Side-chain swaps in a minibinder against a Sushi domain-containing protein

The target is a Sushi domain-containing protein, or possibly one domain of it. Its binding site is built from strands, a helical segment and nearby loops, and mixes hydrophobic with polar and charged side chains.

Target sequence: MMRDNLCFQPQCPMPLYQSLKGRYFVGLSRAEFGDGLCAWAGLFNPPHSGVLLFANVFTVGNVTEIPFSFQIWLNAEVSGTAKPTEMQSPSNTAICPLPRPRIRFLYAENVDGEPTGGTEIFGRRCPGETTIVSEEDGKFICPPGGNFLINCLPPETSAEKIVVRVAFGWWEEPC

Starting binder, 63 residues: DDEADYEQFIELLKVYFRIRKKYGKNSPEAKAWFEKMKREVAKVKNPELRAMMESALEPLEIQ

Predicted complex (target, then binder):
Amino acid sequence: MMRDNLCFQPQCPMPLYQSLKGRYFVGLSRAEFGDGLCAWAGLFNPPHSGVLLFANVFTVGNVTEIPFSFQIWLNAEVSGTAKPTEMQSPSNTAICPLPRPRIRFLYAENVDGEPTGGTEIFGRRCPGETTIVSEEDGKFICPPGGNFLINCLPPETSAEKIVVRVAFGWWEEPC
Amino acid sequence: DDEADYEQFIELLKVYFRIRKKYGKNSPEAKAWFEKMKREVAKVKNPELRAMMESALEPLEIQ
């Protein structure tokens, strides 16, 4: 019965499959930036974590009226004071004991400068009071030592404070 | 069957990342294994599962 989660069903979406296995996680951060300073939030796979990270979805929620652009990075090198989010959970809370992630959801606010190293793979604009949703469907795979990161850029046209909420959904595959 | 195909994909990925770490992502060894992964993914019969795997291979060359 449980061995048929993907087999012989018309469709079993991968996030549901991973959630049933206790391998899917969600998290949220809230950060301030602006006036020439960035904010970032990312999923970091520590060295020797024992897992592959599959980034499934992220959202960028602009709490303020000031639009800004944001970048997506693979294997970024970041500065600022990294903080772990306290707002994360396994998606499947019916499993006892609760699954715990090996991936670290870190964020930083009011960061001077953009990420370095790694690869910026695309950018998007986030209008005021808008949430941008990007479904990645697990296609960004990060081994131990890698990361998947969102960097929010301060607009040149305003010095006002911006508040952003970044959320991730991801799964982890033991390796 | 789909579960076996998924598990094979994960094993191929594990070997790929070990090769990348040891020899570098631009090494002949890493490129050869990557081509092997593409061939094995192409054999996956379930089209939804195959599409997920194929989309996952594209960004690996960027990293």

The binder meets this site mainly through helices 1 and 3. All structures and binding outcomes here are computed by a model that predicts structure, and none is measured. Each variant is made from the running best, initially the starting design, and compared with it.

What does Ile10→Lys do in binder helix 1, where the isoleucine rests against target Glu173?

Result: Predicted binding is greatly reduced, and the binder cannot be placed with confidence. Lysine might seem a natural partner for glutamate, but this position probably needs nonpolar contact with the carbon portion of Glu173.

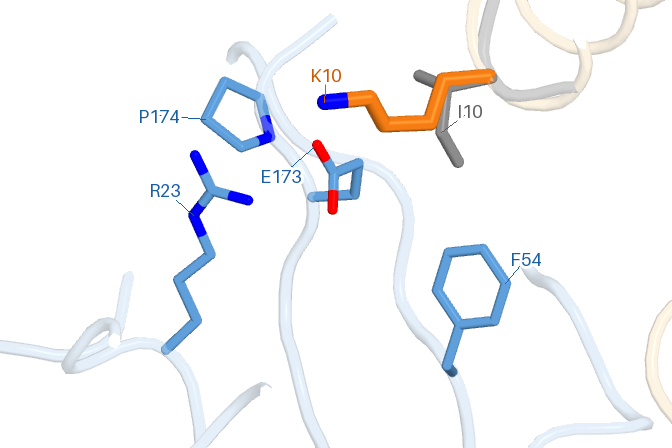
Ile10→Lys laid onto the earlier pose, with the old side chain gray, the new one orange and target Arg23, Phe54, Glu173 and Pro174 blue. These views use one predicted model apiece and draw its polar contacts as dashes; only those that persist from model to model count as bonds in the text.

Binder Glu3, early in helix 1, only grazes target Cys7, Tyr17 and Lys21. How does Glu3→Arg fare?

Result: The swap is predicted to destabilize the complex, leaving no reliable arrangement to inspect. A positive charge near target Lys21 may be repelled where the glutamate was not.

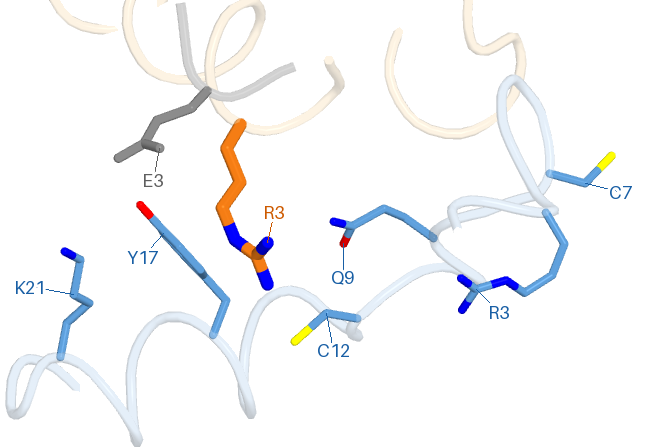
Glu3→Arg with target Arg3, Cys7, Tyr17 and Lys21.

What follows from Ile10→Asn, which replaces the binder isoleucine lying against target Glu173 with an amide?

Result: This variant is far inferior by the score, and its placement is uncertain. Asparagine is not much smaller than isoleucine, so its polarity or its weaker helix preference may be responsible.

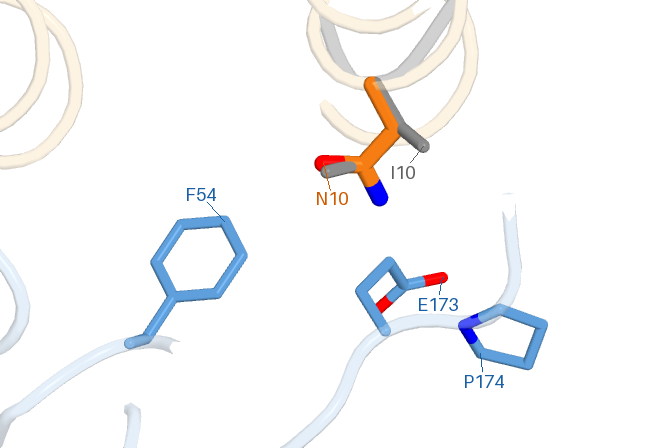
Ile10→Asn laid onto the earlier pose, beside target Phe54, Glu173 and Pro174.

How does the binder respond to Ile10→Gly, at the same contact with target Glu173?

Result: The swap is predicted to destabilize the complex severely, and no trustworthy binding mode emerges. Glycine likely leaves a gap at the interface and loosens the helix.

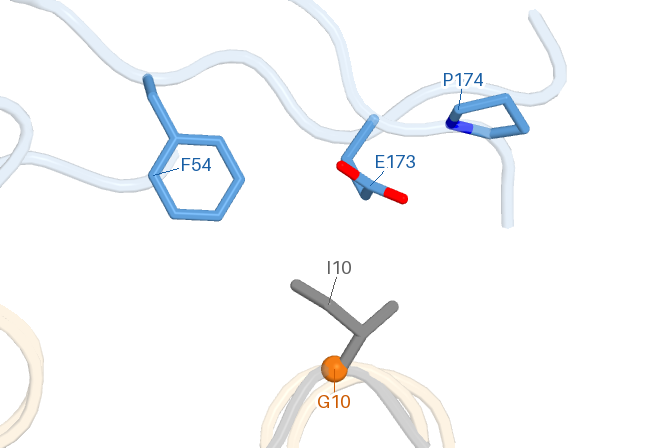
Ile10→Gly laid onto the earlier pose, beside target Phe54, Glu173 and Pro174.

Binder Phe17 in helix 1 sits on a hydrophobic patch of target Leu52, Ile141 and Pro143. What is the effect of Phe17→Trp?

Result: Predicted binding is sharply reduced, with no dependable placement. Both residues are aromatic, which suggests that the larger ring system does not fit the available space.

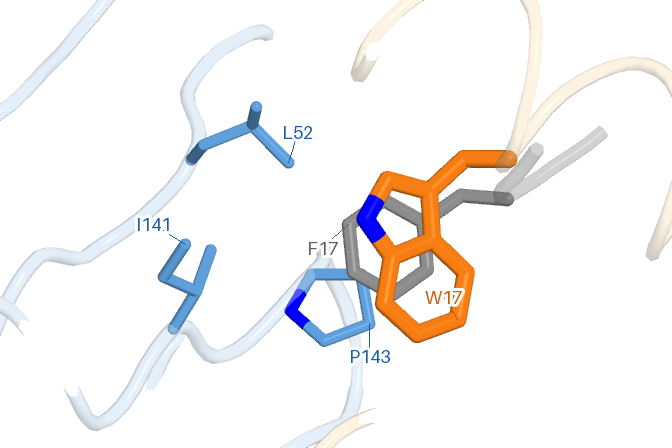
Phe17→Trp with target Leu52, Ile141 and Pro143.

In helix 3, binder Pro59 contacts target Lys139 and Phe140. What happens with Pro59→Asp?

Result: Predicted binding is essentially unchanged, and the swap is not kept. Asp59 retains Phe140 but loses Lys139, while binder Phe9 gains contact with target Ile141 and binder Gln63 with target Leu74. These shifts may offset each other.

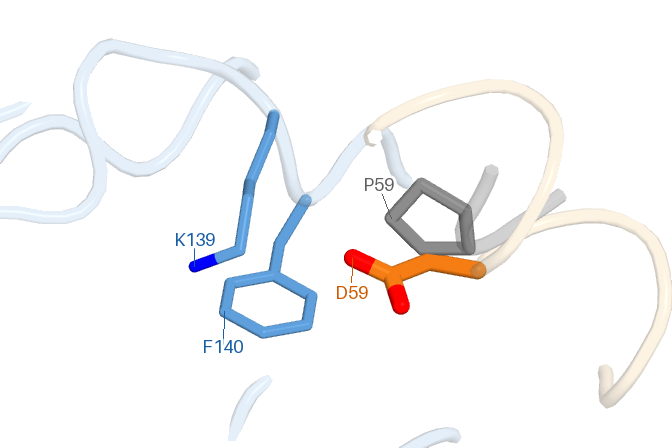
Pro59→Asp with target Lys139 and Phe140.

Binder Glu3 skims target Cys7, Tyr17 and Lys21, and binder Glu48 in helix 3 brushes target Pro10 and Gln11. What comes of Glu3→Leu + Glu48→Gln?

Result: The variant is about equal by the score and is set aside. Leu3 lightly meets target Phe8 and Tyr17, Gln48 keeps the same faint contacts, and binder Gln63 settles against target Leu74. Neither negative charge appears essential, at least when both are removed together.

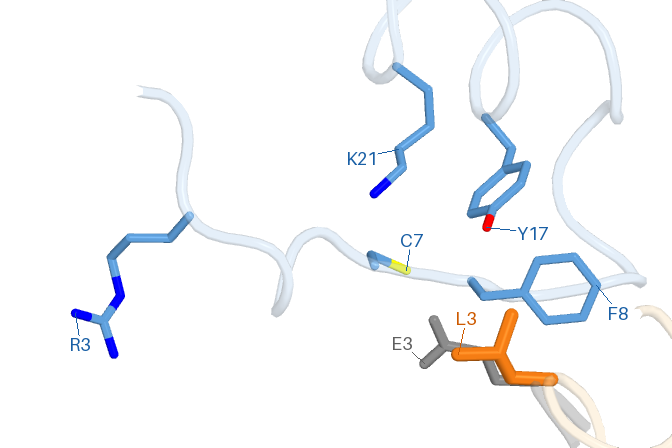
Glu3→Leu with target Cys7, Phe8, Tyr17 and Lys21.

At the end of helix 3, binder Ile62 leans on target Leu74. How does Ile62→His compare?

Result: Predicted binding is reduced, and the bound arrangement becomes uncertain. A flat, polar histidine is probably a poorer partner for leucine than an aliphatic side chain is.

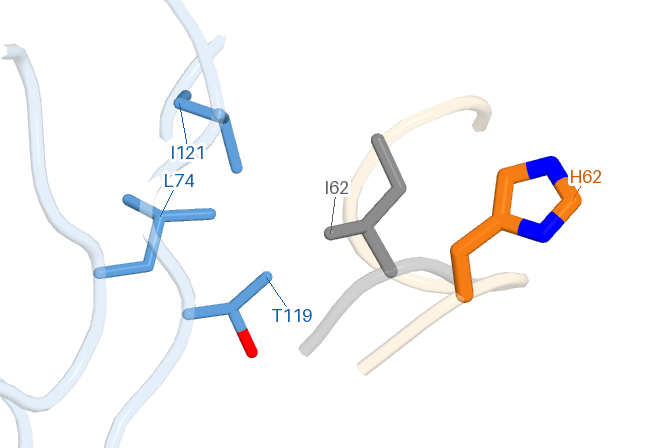
Ile62→His with target Leu74, Thr119 and Ile121.

Binder Ala56 in helix 3 lies against target Lys139 and Ile141. What does Ala56→Trp change?

Result: Predicted binding is about the same, so alanine stays. Trp56 keeps both partners, reaches target Met14, Phe54, Gly138 and Trp171, and hydrogen-bonds to the backbone of target Asp137. Binder Met52 gains target Met14, but binder Leu13 loses target Ile141. The ring may displace as much useful packing as it adds, so a broader footprint need not be an advantage.

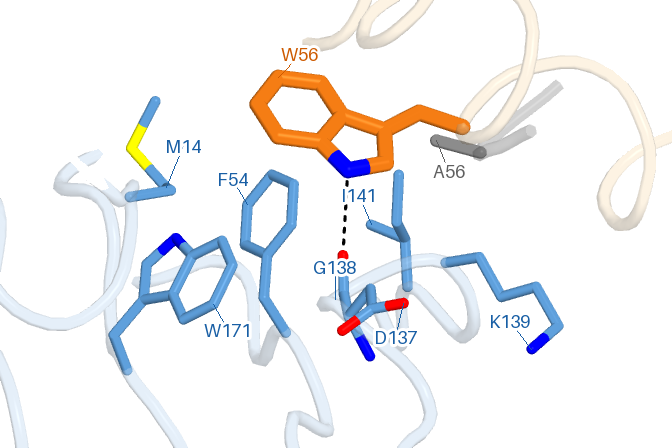
Ala56→Trp with target Met14, Phe54, Asp137, Lys139, Ile141 and Trp171.

Binder Ser55 in helix 3 just reaches target Lys139, and the binder's terminal Gln63 hydrogen-bonds to the backbone of target Ile141. How does Ser55→Glu + Gln63→Met fare?

Result: The pair is inferior by the score and yields no reliable model of the complex. Methionine cannot reproduce the hydrogen bonding of a glutamine side chain, a plausible cause, although either swap could be responsible.

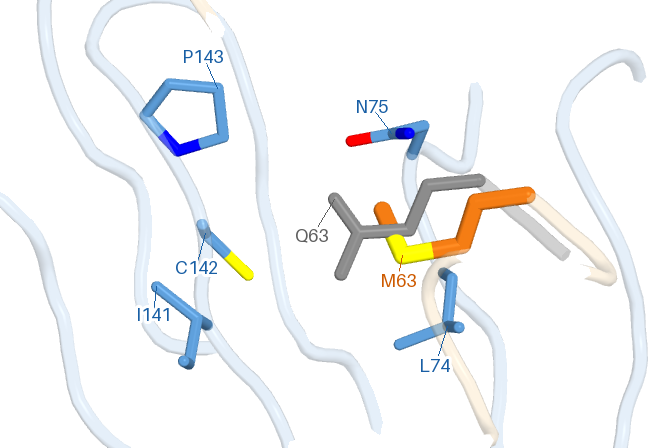
Gln63→Met with target Leu74, Asn75, Ile141, Cys142 and Pro143.

Binder Lys21 in helix 1 has no consistent contact with the target. What does the charge reversal Lys21→Glu do?

Result: Predicted binding is effectively unchanged, and lysine is retained. Glu21 also stays clear of the target, which probably explains the tolerance. Elsewhere, binder Glu7 now lies close to the like charge of target Glu173.

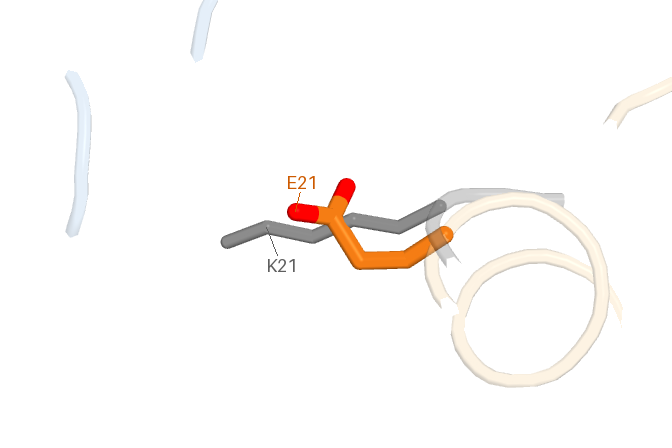
Lys21→Glu, with no target residue near enough to be drawn.

Binder Ile10 touches target Glu173, and binder Ala56 touches target Lys139 and Ile141. What happens when one shrinks and the other grows, in Ile10→Ala + Ala56→Val?

Result: Together they are predicted to destabilize the complex greatly, and the binder's position is unresolved. Lost packing at position 10 would fit the glycine result, but a contribution from Val56 cannot be excluded.

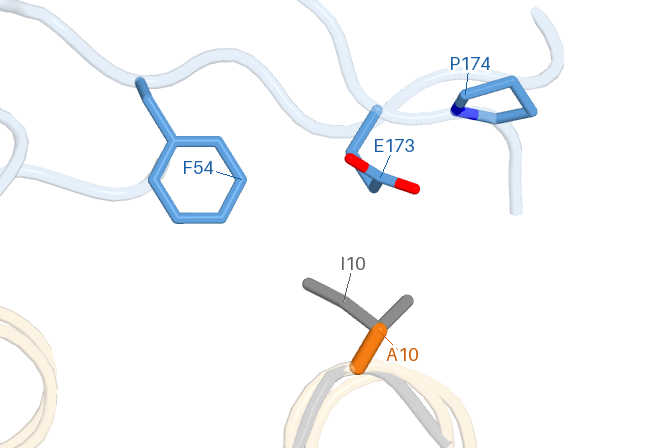
Ile10→Ala laid onto the earlier pose, beside target Phe54, Glu173 and Pro174.

What does Ile10→Val do, taking one carbon from the binder side chain that meets target Glu173?

Result: Predicted binding is greatly improved, and this variant replaces the starting design as the running best. Val10 still rests on Glu173. Binder Leu13 gains contact with target Phe54, and new hydrogen bonds join binder Glu3 to target Tyr17 and binder Asn46 to target Gln11. Valine keeps the branched, nonpolar character missing from lysine, asparagine, glycine and alanine, and being shorter than isoleucine may let the helix seat more closely.

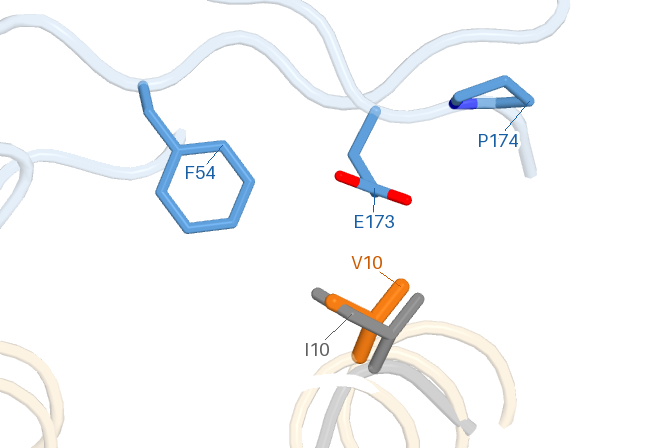
Ile10→Val with target Phe54, Glu173 and Pro174.

Binder Lys14 in helix 1 lies along target Cys175, and binder Ile62 meets target Leu74. What is the effect of Lys14→Thr + Ile62→Gln?

Result: The variant is far inferior to the running best by the score and cannot be positioned reliably. Threonine may be too short to reach Cys175, and glutamine, like histidine, may be too polar for Leu74. Their effects cannot be separated.

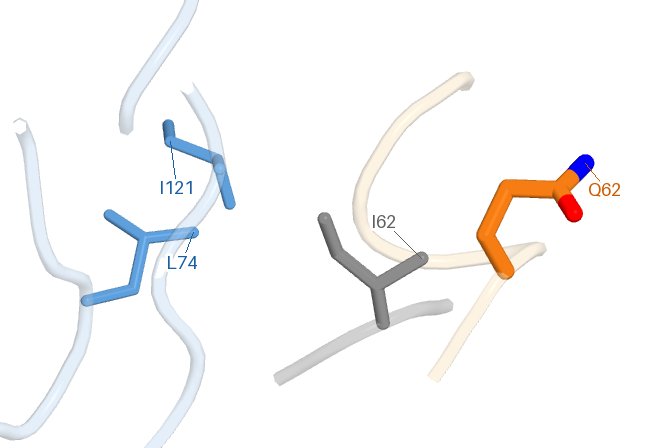
Ile62→Gln laid onto the earlier pose, beside target Leu74 and Ile121.

Neither Glu7 nor Val15 in binder helix 1 keeps a lasting contact with the target. What comes of Glu7→Asp + Val15→Glu?

Result: The pair is predicted to stabilize the complex, and both swaps join Val10 in the running best. Neither new residue engages the target steadily, and binder Tyr6, Ala56 and Ile62 lose their packing against target Tyr17, Ile141 and Leu74, respectively. The contacts do not explain the gain, and neither swap can be credited alone.

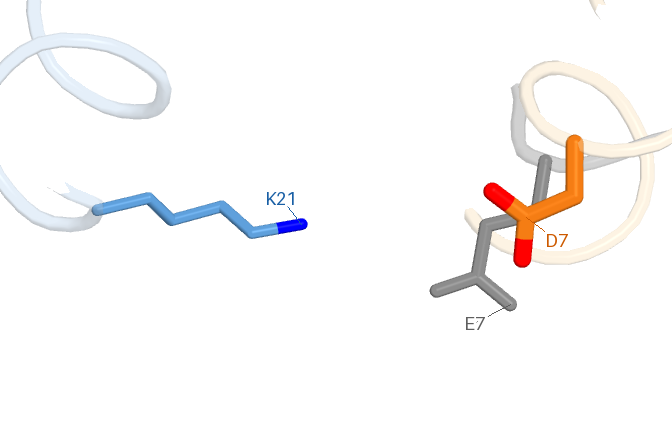
Glu7→Asp with target Lys21.

In the running best, binder Phe9 in helix 1 presses against target Ile141. How does Phe9→Tyr compare?

Result: The variant is superior by the score and becomes the running best. Tyr9 only brushes target Phe54 and Ile141, while binder Met52 now meets target Met14 and binder Leu60 meets target Ile141. The added hydroxyl may shift the ring and allow helix 3 to pack more closely, an indirect benefit.

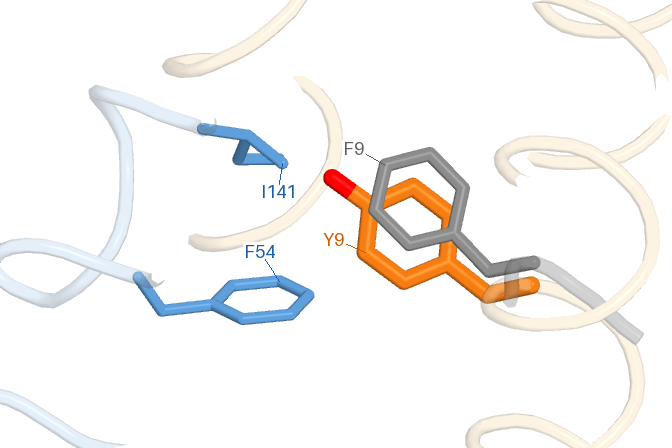
Phe9→Tyr with target Phe54 and Ile141.

The overall best design carries Glu7→Asp + Phe9→Tyr + Ile10→Val + Val15→Glu. Its predicted binding is greatly improved over the start, and its interface is modelled with confidence.

Final sequence: DDEADYDQYVELLKEYFRIRKKYGKNSPEAKAWFEKMKREVAKVKNPELRAMMESALEPLEIQ

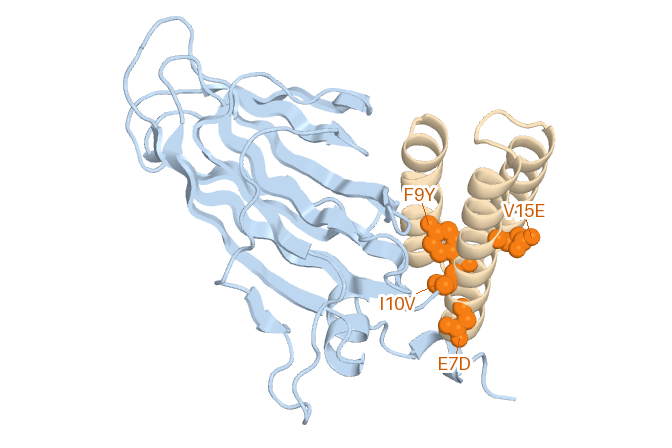
The whole final complex, with the target pale blue, the binder pale orange and the side chains that differ from the start as orange spheres.

The predictions favor a binder that fits closely over target Leu52, Phe54, Ile141 and Pro143, with hydrogen bonds around that hydrophobic patch. In helix 1, binder Leu13 and Phe17 cover the patch, and phenylalanine is preferred to tryptophan at 17. Position 10 does best with a compact, branched, nonpolar valine against target Glu173. Binder Tyr6, never varied, lies against target Met14, Tyr17 and Glu173 and hydrogen-bonds to Gln18, Trp171 and Glu173. Binder Glu3 hydrogen-bonds to target Tyr17, and the long binder Lys14 reaches target Cys175.

From helix 3, binder Met52 meets target Met14, Ser55 and Ala56 meet target Lys139, Pro59 meets target Phe140, and Leu60 meets target Ile141. Positions 56 and 59 accept tryptophan and aspartate, respectively, without predicted benefit. The binder's terminal Gln63 rests on target Leu74 and hydrogen-bonds to the backbone of target Ile141. Tyr9 and the pair Asp7 and Glu15 are also favored in the binder, despite little direct contact.

The predictions argue against lysine, asparagine or glycine at binder position 10, extra bulk at 17, arginine at 3 and, on partly confounded evidence, polar residues at 62. Overall, they favor careful adjustment of side-chain size over simply adding contacts or pairing opposite charges.